Shaping a minibinder against a CheW-like domain

The surface that the binder covered, on a CheW-like domain-containing protein from Betaproteobacteria, was built from strands, neighbouring loops and a short helical stretch near the C-terminus. It mixed nonpolar side chains with polar groups and exposed backbone.

Target sequence: MSKRVSLKQFQQDLSDRLQIATSQSTANSRLAIRVGTQNWLIDLAEISEVITPSPFASVPLTQTWFLGVTNIRGKLFSVIDLPGFAGQSNIQRNLDNRLLIVHPRFATNAALLIDQALGLRNINKMQAETGNDQSAWCSSTHRDDNGDIWHNLNMAALVTDPKFLAVGI

Starting binder: SDEEKIEEIIEMLKELEEEIEEEAASDEGDEDELESLRETYEQALRMILSGNSLEEILRFLQQ

Modelled complex:
């Protein structure tokens, strides 16, 4: 049968795993994502959901990476173009794009638009790298067996970054 | 309902943006009024980002 996993099945599988990770504290398992030209890893406990992007209302007089606002399950969320926030070009929309819902414990209603979710990775299968040229919300850098570089995202640092909080203009 | 509150918030933000644009385009515009409008807009955006309740955001915008 088709190799394609339906969007609903992918979302449900990941949602189930996020629930388990929150309760079990799985320190080595990460969600792998594409952010523009970069590969990033996120602790599953830092995300509450991964969903297909819903329509959002644009809000003028904001930074280009602040795409607008949307209703997610009765709450108003800010939609953030993560590659744009990272200093790359904003996402050109396609069917691979996802919204990462920041976990409520971070006291923010932010939905991060990413290029693609790439599944799960075990950070123990990667080699830690010492790097100096990283964003303030990159906590570590790792190299996988294929030589690809992965940036470990620090969600607390992201949502408290002064640039993230300075939405206007 | 929550959906109605969200729609009202978005409408109020659009109205506020229109007021800002009108004040900024006026040759005789009041710079204190323009700054006050922009501060209100930015504060509303910060409240949304910070996950304030819909009622808190509505009350702020309606004052």
């Amino acid at each position: 049968m088709s190799k394609r996993v339906s969007l609903k099945q992918f979302q449900q599988d990941l949602s189930d795993r996020l629930q388990i990770a929150t309760s079990q504290s799985t320190a080595n398992s990460r969600l792998a994502i594409r952010v523009g030209t970069q590969n990033w890893l996120i602790d599953l406990a830092e995300i509450s959901e991964v969903i297909t992007p819903s329509p959002f209302a644009s809000v003028p007089l904001t930074q280009t990476w602040f795409l607008g606002v949307t209703n997610i399950r009765g709450k108003l969320f800010s939609v953030i173009d993560l590659p744009g926030f990272a200093g790359q070009s904003n996402i050109q929309r396609n069917l691979d794009n996802r919204l990462l819902i920041v976990h409520p414990r971070f006291a923010t209603n932010a939905a991060l638009l990413i290029d693609q979710a790439l599944g799960l990775r075990n950070i123990n299968k990667m080699q830690a790298e010492t790097g100096n040229d990283q964003s303030a919300w990159c906590s570590s850098t790792h190299r996988d067996d294929n030589g690809d570089i992965w940036h470990n995202l620090n969600m607390a640092a992201l949502v408290t970054d002064p640039k993230f909080l300075a939405v206007g203009i | 309902s929550d959906e109605e509150k969200i729609e009202e918030i978005i409408e109020m933000l659009k109205e506020l943006e229109e007021e800002i644009e009108e004040e900024a385009a006026s040759d005789e515009g009041d710079e204190d009024e323009l700054e006050s409008l922009r501060e209100t807009y930015e504060q509303a955006l910060r409240m949304i980002l910070s996950g304030n309740s819909l009622e808190e955001i509505l009350r702020f915008l309606q004052q």

The binder had 63 residues in three helices. Its first helix ran from the target's Gly74 and Leu76 to Pro60 and Leu61, while the second reached Thr108, Asn109, Phe164 and Leu165. All structures, and all judgments of whether binding rose, fell or held, were computed rather than measured. Each round mutated the best binder so far, called the reference.

Round 1 tested I9E in the first helix, where Ile9 rested against the target's Leu76. Predicted affinity fell sharply. No reliable bound arrangement emerged, probably because a carboxylate is costly to bury beside a leucine that cannot replace its water.

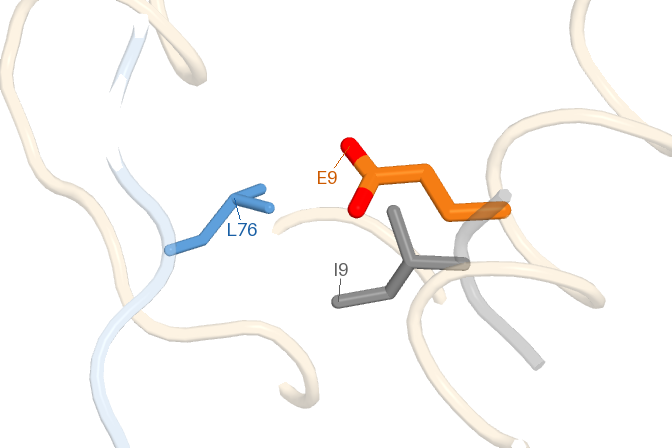
I9E beside target Leu76, with the old side chain gray, the new one orange and target residues blue. Throughout, dashed lines are the polar contacts of just the one model drawn; the text follows the consensus of the predictions, so the two can differ.

Round 2 made S50L in the second helix, where Ser50 grazed the target's Ala107, Thr108 and Asn109. The modelled interaction got stronger, and this became the reference. Leu50 kept those light contacts and brushed Leu165, while the binder's Glu3 gained a hydrogen bond to target Asn71. Such faint local contacts explained little, although leucine may have steadied the helix better than serine.

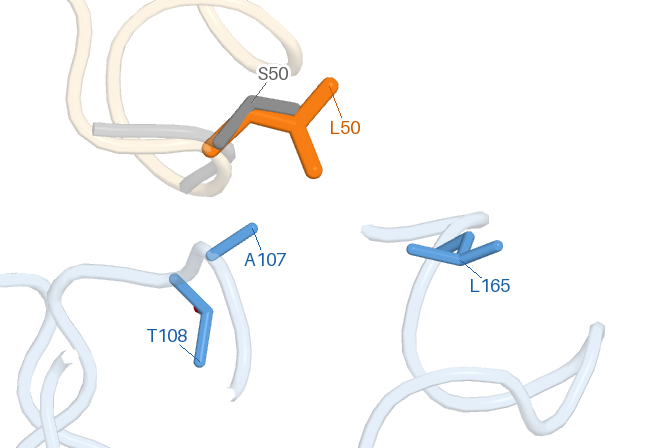
S50L with target Ala107, Thr108 and Leu165.

Round 3 combined E11R+K14H at two first-helix positions without steady target contact. The pair was superior by the score and was carried forward. Arg11 stayed clear of the target, but His14 lay against its Pro60, and binder Asp2 settled against Gly74. A flat ring suits a proline surface, making histidine the likelier contributor, though this round could not separate the two.

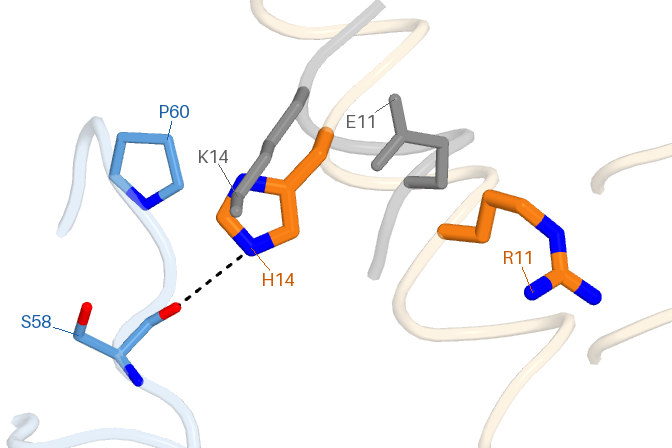
E11R+K14H with target Ser58 and Pro60.

In round 4, I9T+L45F altered Ile9, on the target's Leu76, and second-helix Leu45, on its Thr62 and Val167. The modelled interaction became much weaker. Thr9 only skimmed Leu76, whereas Phe45 added Val59 and Phe66 to the old partners and binder Ile48 met Val69. Lost nonpolar cover at position 9 was a plausible cause, but the bulky ring might also have fitted poorly.

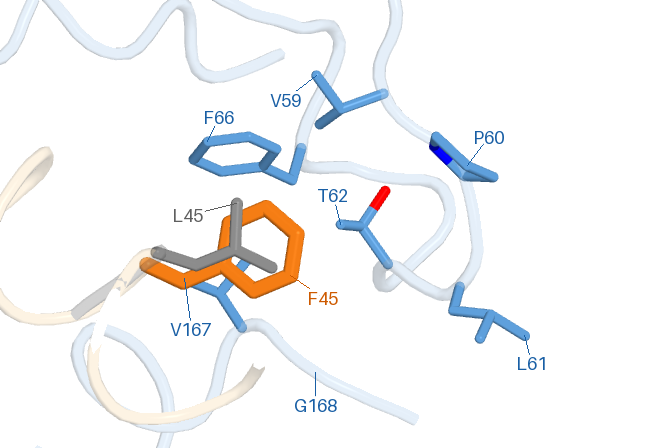
L45F with target Val59, Pro60, Leu61, Thr62, Phe66, Val167 and Gly168.

Round 5 tried H14Q, replacing the histidine on the target's Pro60. Predicted affinity fell. Gln14 found no lasting partner, like the original lysine, which suggested that the ring supplied a fit these flexible side chains lacked.

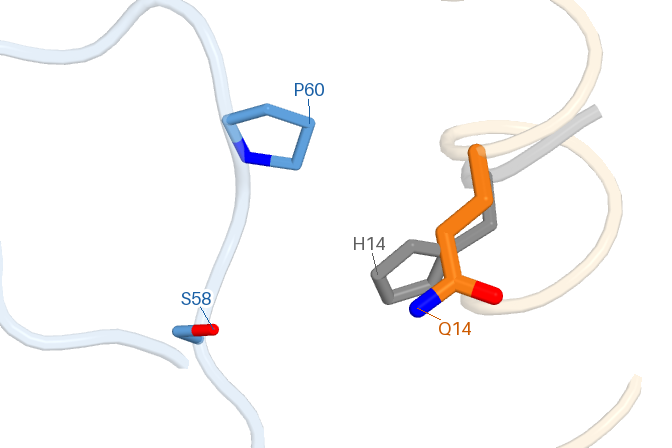
H14Q with target Ser58 and Pro60.

Round 6 introduced L13K in the first helix, where Leu13 made only glancing contact with the target's Val59. The variant was far inferior by the score, and its placement on the target could not be predicted with confidence. Leucine may have supported the binder's own core at the edge of the interface, where a charge would be hard to accommodate.

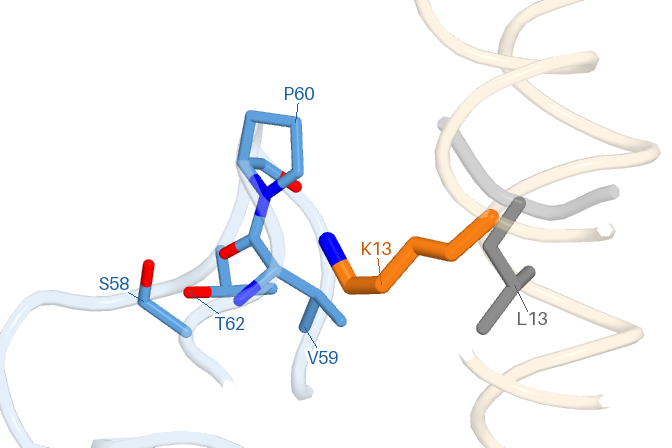
L13K laid onto the earlier design's pose, with target Ser58, Val59, Pro60 and Thr62.

Round 7 paired L50E+G51S. Leu50 lightly touched the target's Ala107, Thr108, Asn109 and Leu165, and Gly51, in the following loop, grazed Asn109. Predicted affinity held about level, so the reference stayed. Glu50 lost Leu165, while Ser51 lay against Ala107 and made a backbone-to-backbone hydrogen bond with it. Binder Leu49 traded its hydrogen bond to Thr108 for packing, and Ile20 left target Leu61. Gains and losses may have cancelled.

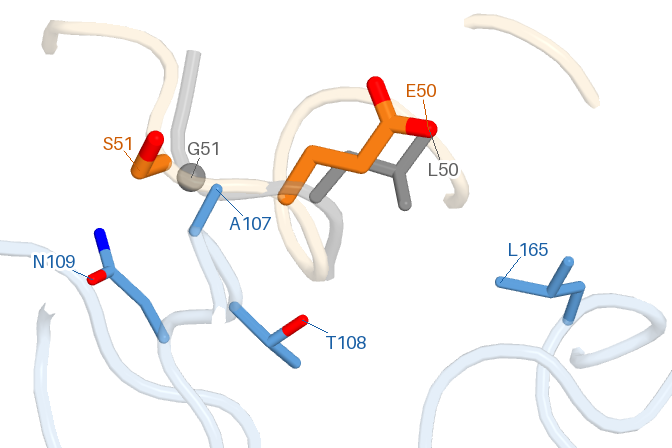
L50E+G51S with target Ala107, Thr108, Asn109 and Leu165.

Round 8 tested E3D+I9E. Glu3 by then only brushed the target's Asn71, and Ile9 still sat on Leu76. The modelled interaction weakened greatly. Asp3 hydrogen-bonded to Asn71, but Glu9 hardly reached Leu76, and binder Ile20 lost Leu61. Since I9E had been so damaging alone, it probably dominated here too.

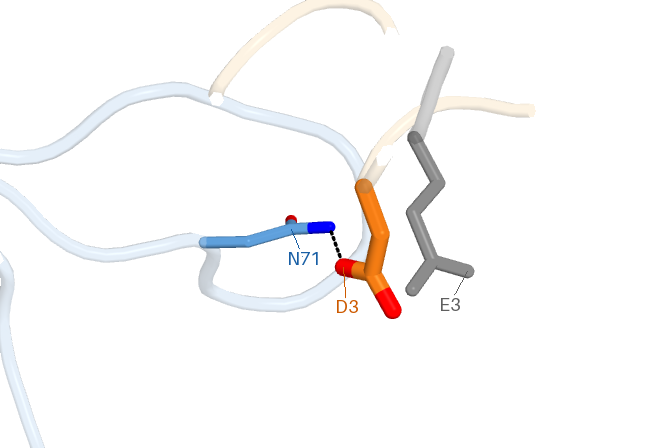
E3D with target Asn71.

In round 9, I6E+G51A changed first-helix Ile6, which lay against the target's Asn71 and Leu76, and Gly51, near its Asn109. The result was inferior by the score. Glu6 kept both partners and hydrogen-bonded to Asn71. Ala51 nestled against Ala107, Thr108 and Asn109, while binder Leu49 again swapped its Thr108 hydrogen bond for packing. A charge beside Leu76 or a strained loop could each have outweighed the added contacts.

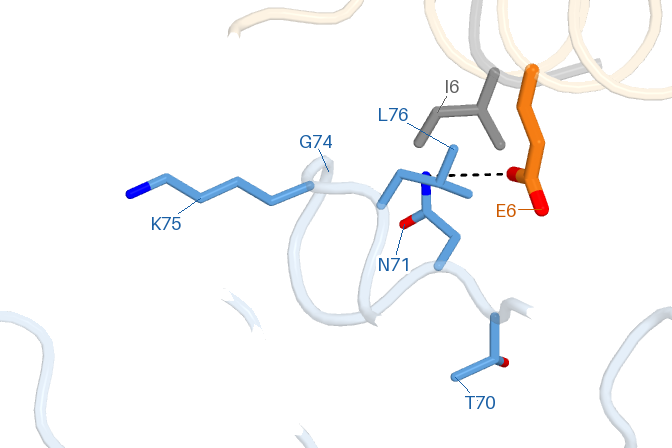
I6E with target Thr70, Asn71, Gly74, Lys75 and Leu76.

Round 10 made D2N+E3D at the start of the first helix, where Asp2 rested on the target's Gly74 and Glu3 skimmed Asn71. Predicted affinity rose, and both mutations entered the reference. Asn2 stayed on Gly74 and hydrogen-bonded to its backbone, while Asp3 bonded to Asn71. Farther away, binder Glu42, Leu45 and Ile48 gained contact with Gly168, Val59 and Val69, respectively. Asparagine can donate a hydrogen bond where aspartate cannot, and the two short side chains may have anchored the helix, though their shares were unresolved.

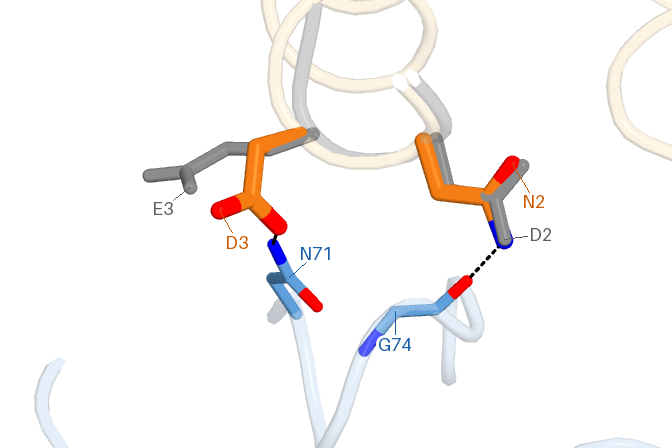
D2N+E3D with target Asn71 and Gly74.

Round 11 tried E21Q, farther along the first helix, where Glu21 just reached the target's Leu61. The modelled interaction was essentially unchanged, and the mutation was not kept. Gln21 made the same marginal contact, so the charge seemed unimportant.

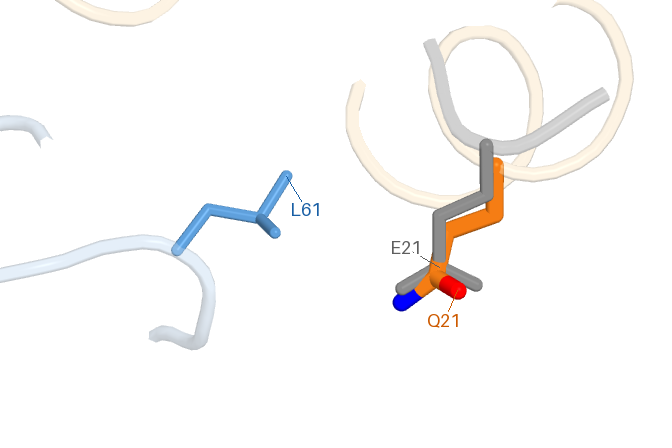
E21Q with target Leu61.

Round 12 brought Q43R to a second-helix position with no stable target contact. The variant was comparable by the score and was set aside. Arg43 also found no partner, presumably leaving its charge in solvent.

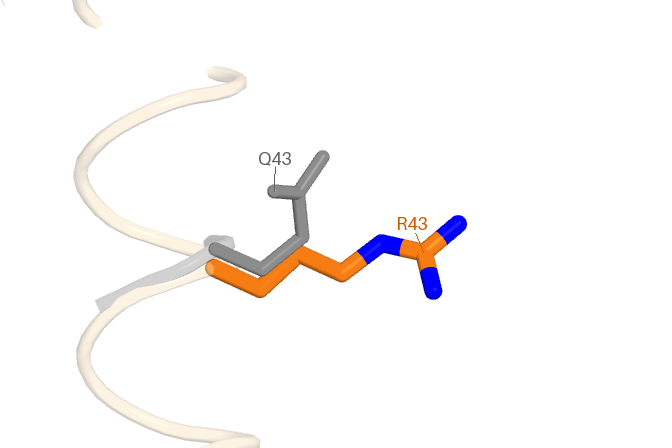
Q43R, with no target residue close enough to be drawn.

Round 13 joined E21Q+L50A, changing the binder's light contacts with Leu61 and with Ala107, Thr108, Asn109 and Leu165. Predicted affinity stayed about the same, and the reference stood. Gln21 lost Leu61 and Ala50 lost Leu165, while binder Glu42 and Ile48 slipped off Gly168 and Val69. As E21Q alone had been neutral, leucine's bulk at position 50 appeared dispensable. Leucine, alanine and glutamate all favor helices more than serine does, which might explain this tolerance.

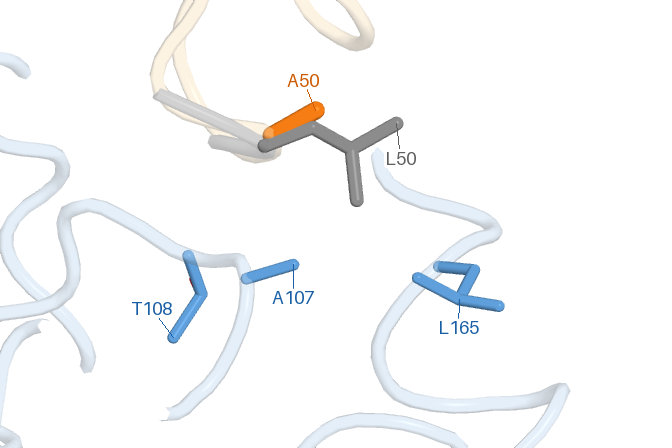
L50A with target Ala107, Thr108 and Leu165.

Round 14 tested I6V+L50F. Ile6 now lay against the target's Asn71, Gly74, Lys75 and Leu76, and Leu50 kept its light contacts. Predicted affinity dropped steeply. Val6 retained only Asn71 and Leu76, Phe50 pressed on Leu165, and binder Leu45 shifted from Val59 to Thr62. Valine may have underfilled its site, or the ring may have displaced the second helix, and the pairing left both possibilities open.

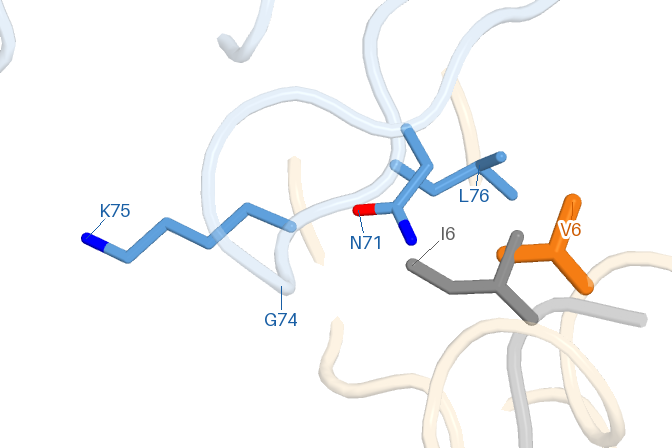
I6V with target Asn71, Gly74, Lys75 and Leu76.

Round 15 combined I9N+E21A, replacing Ile9 on the target's Leu76 and Glu21 at the fringe of Leu61. The design was far inferior by the score. Neither new residue held a target contact, and binder Leu45 lost Val59. Position 9 was the likelier cause, since every variant with a polar residue there had fared very poorly.

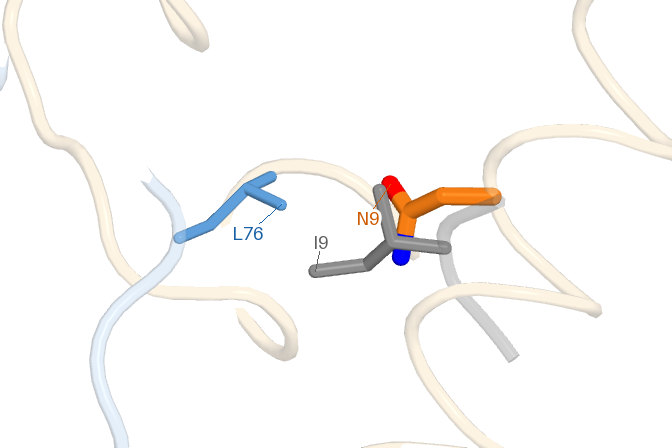
I9N with target Leu76.

Round 16 made R59A in the third helix, where the binder's Arg59 had no persistent target contact. The modelled interaction was about as strong as before, so the reference was retained. Ala59 likewise made no steady contact, consistent with a position outside the interface.

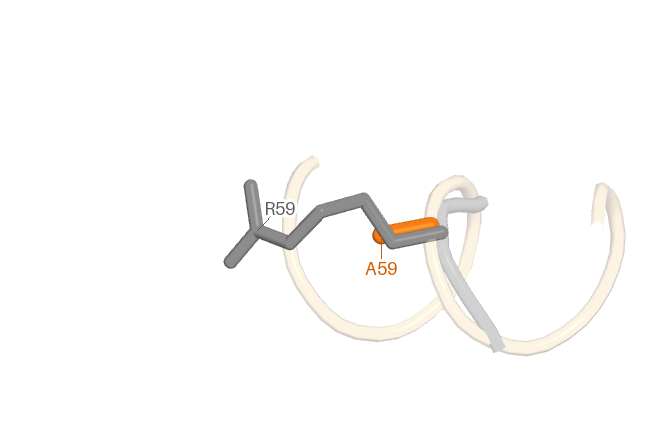
R59A, with no target residue close enough to be drawn.

The best design overall was the reference from round 10, carrying D2N+E3D+E11R+K14H+S50L. It was far superior to the start by the score, and its interface was predicted with confidence.

Final binder: SNDEKIEEIIRMLHELEEEIEEEAASDEGDEDELESLRETYEQALRMILLGNSLEEILRFLQQ

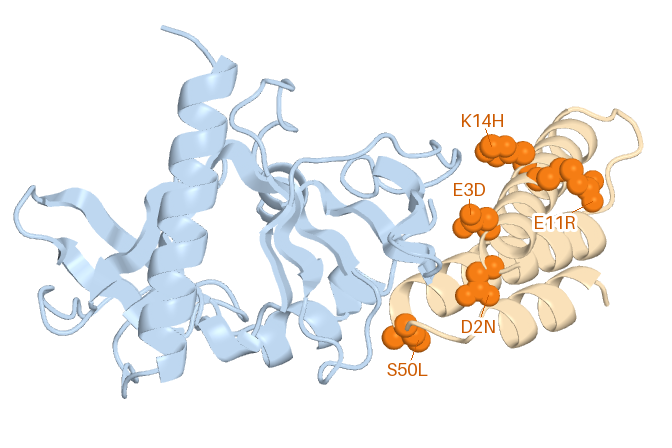
The final complex, with the target pale blue, the binder pale orange and side chains that differ from the start as orange spheres.

The predictions favored nonpolar cover for the target's Leu76, supplied by binder Ile6, Ile9, Ile48 and Leu54, with isoleucine preferred at positions 6 and 9 among the residues tried. Binder Leu45 lay against Val59, Phe66 and Val167, and leucine was preferred to lysine at position 13. Other contacts were never tested by mutation: binder Ile10 on Ala57 and Val69, Glu17, Ile20 and Tyr41 around Pro60 and Leu61, and Leu49 on Phe164 and Leu165, with its backbone bonded to Thr108 and Asn109.

Around this centre, the predictions favored compact polar side chains: binder Asn2 facing the backbone of Gly74, Asp3 facing Asn71, and His14, which in the final model hydrogen-bonded to the backbone of Ser58. Binder positions 21, 43 and 59 tolerated change, and position 50 accepted leucine or alanine. The choices to avoid, by these predictions, were polar or charged residues at position 9, lysine at 13 and glutamine at 14, with caution also warranted for a shorter or charged residue at 6 and phenylalanine at 45 or 50, which were tested only in pairs.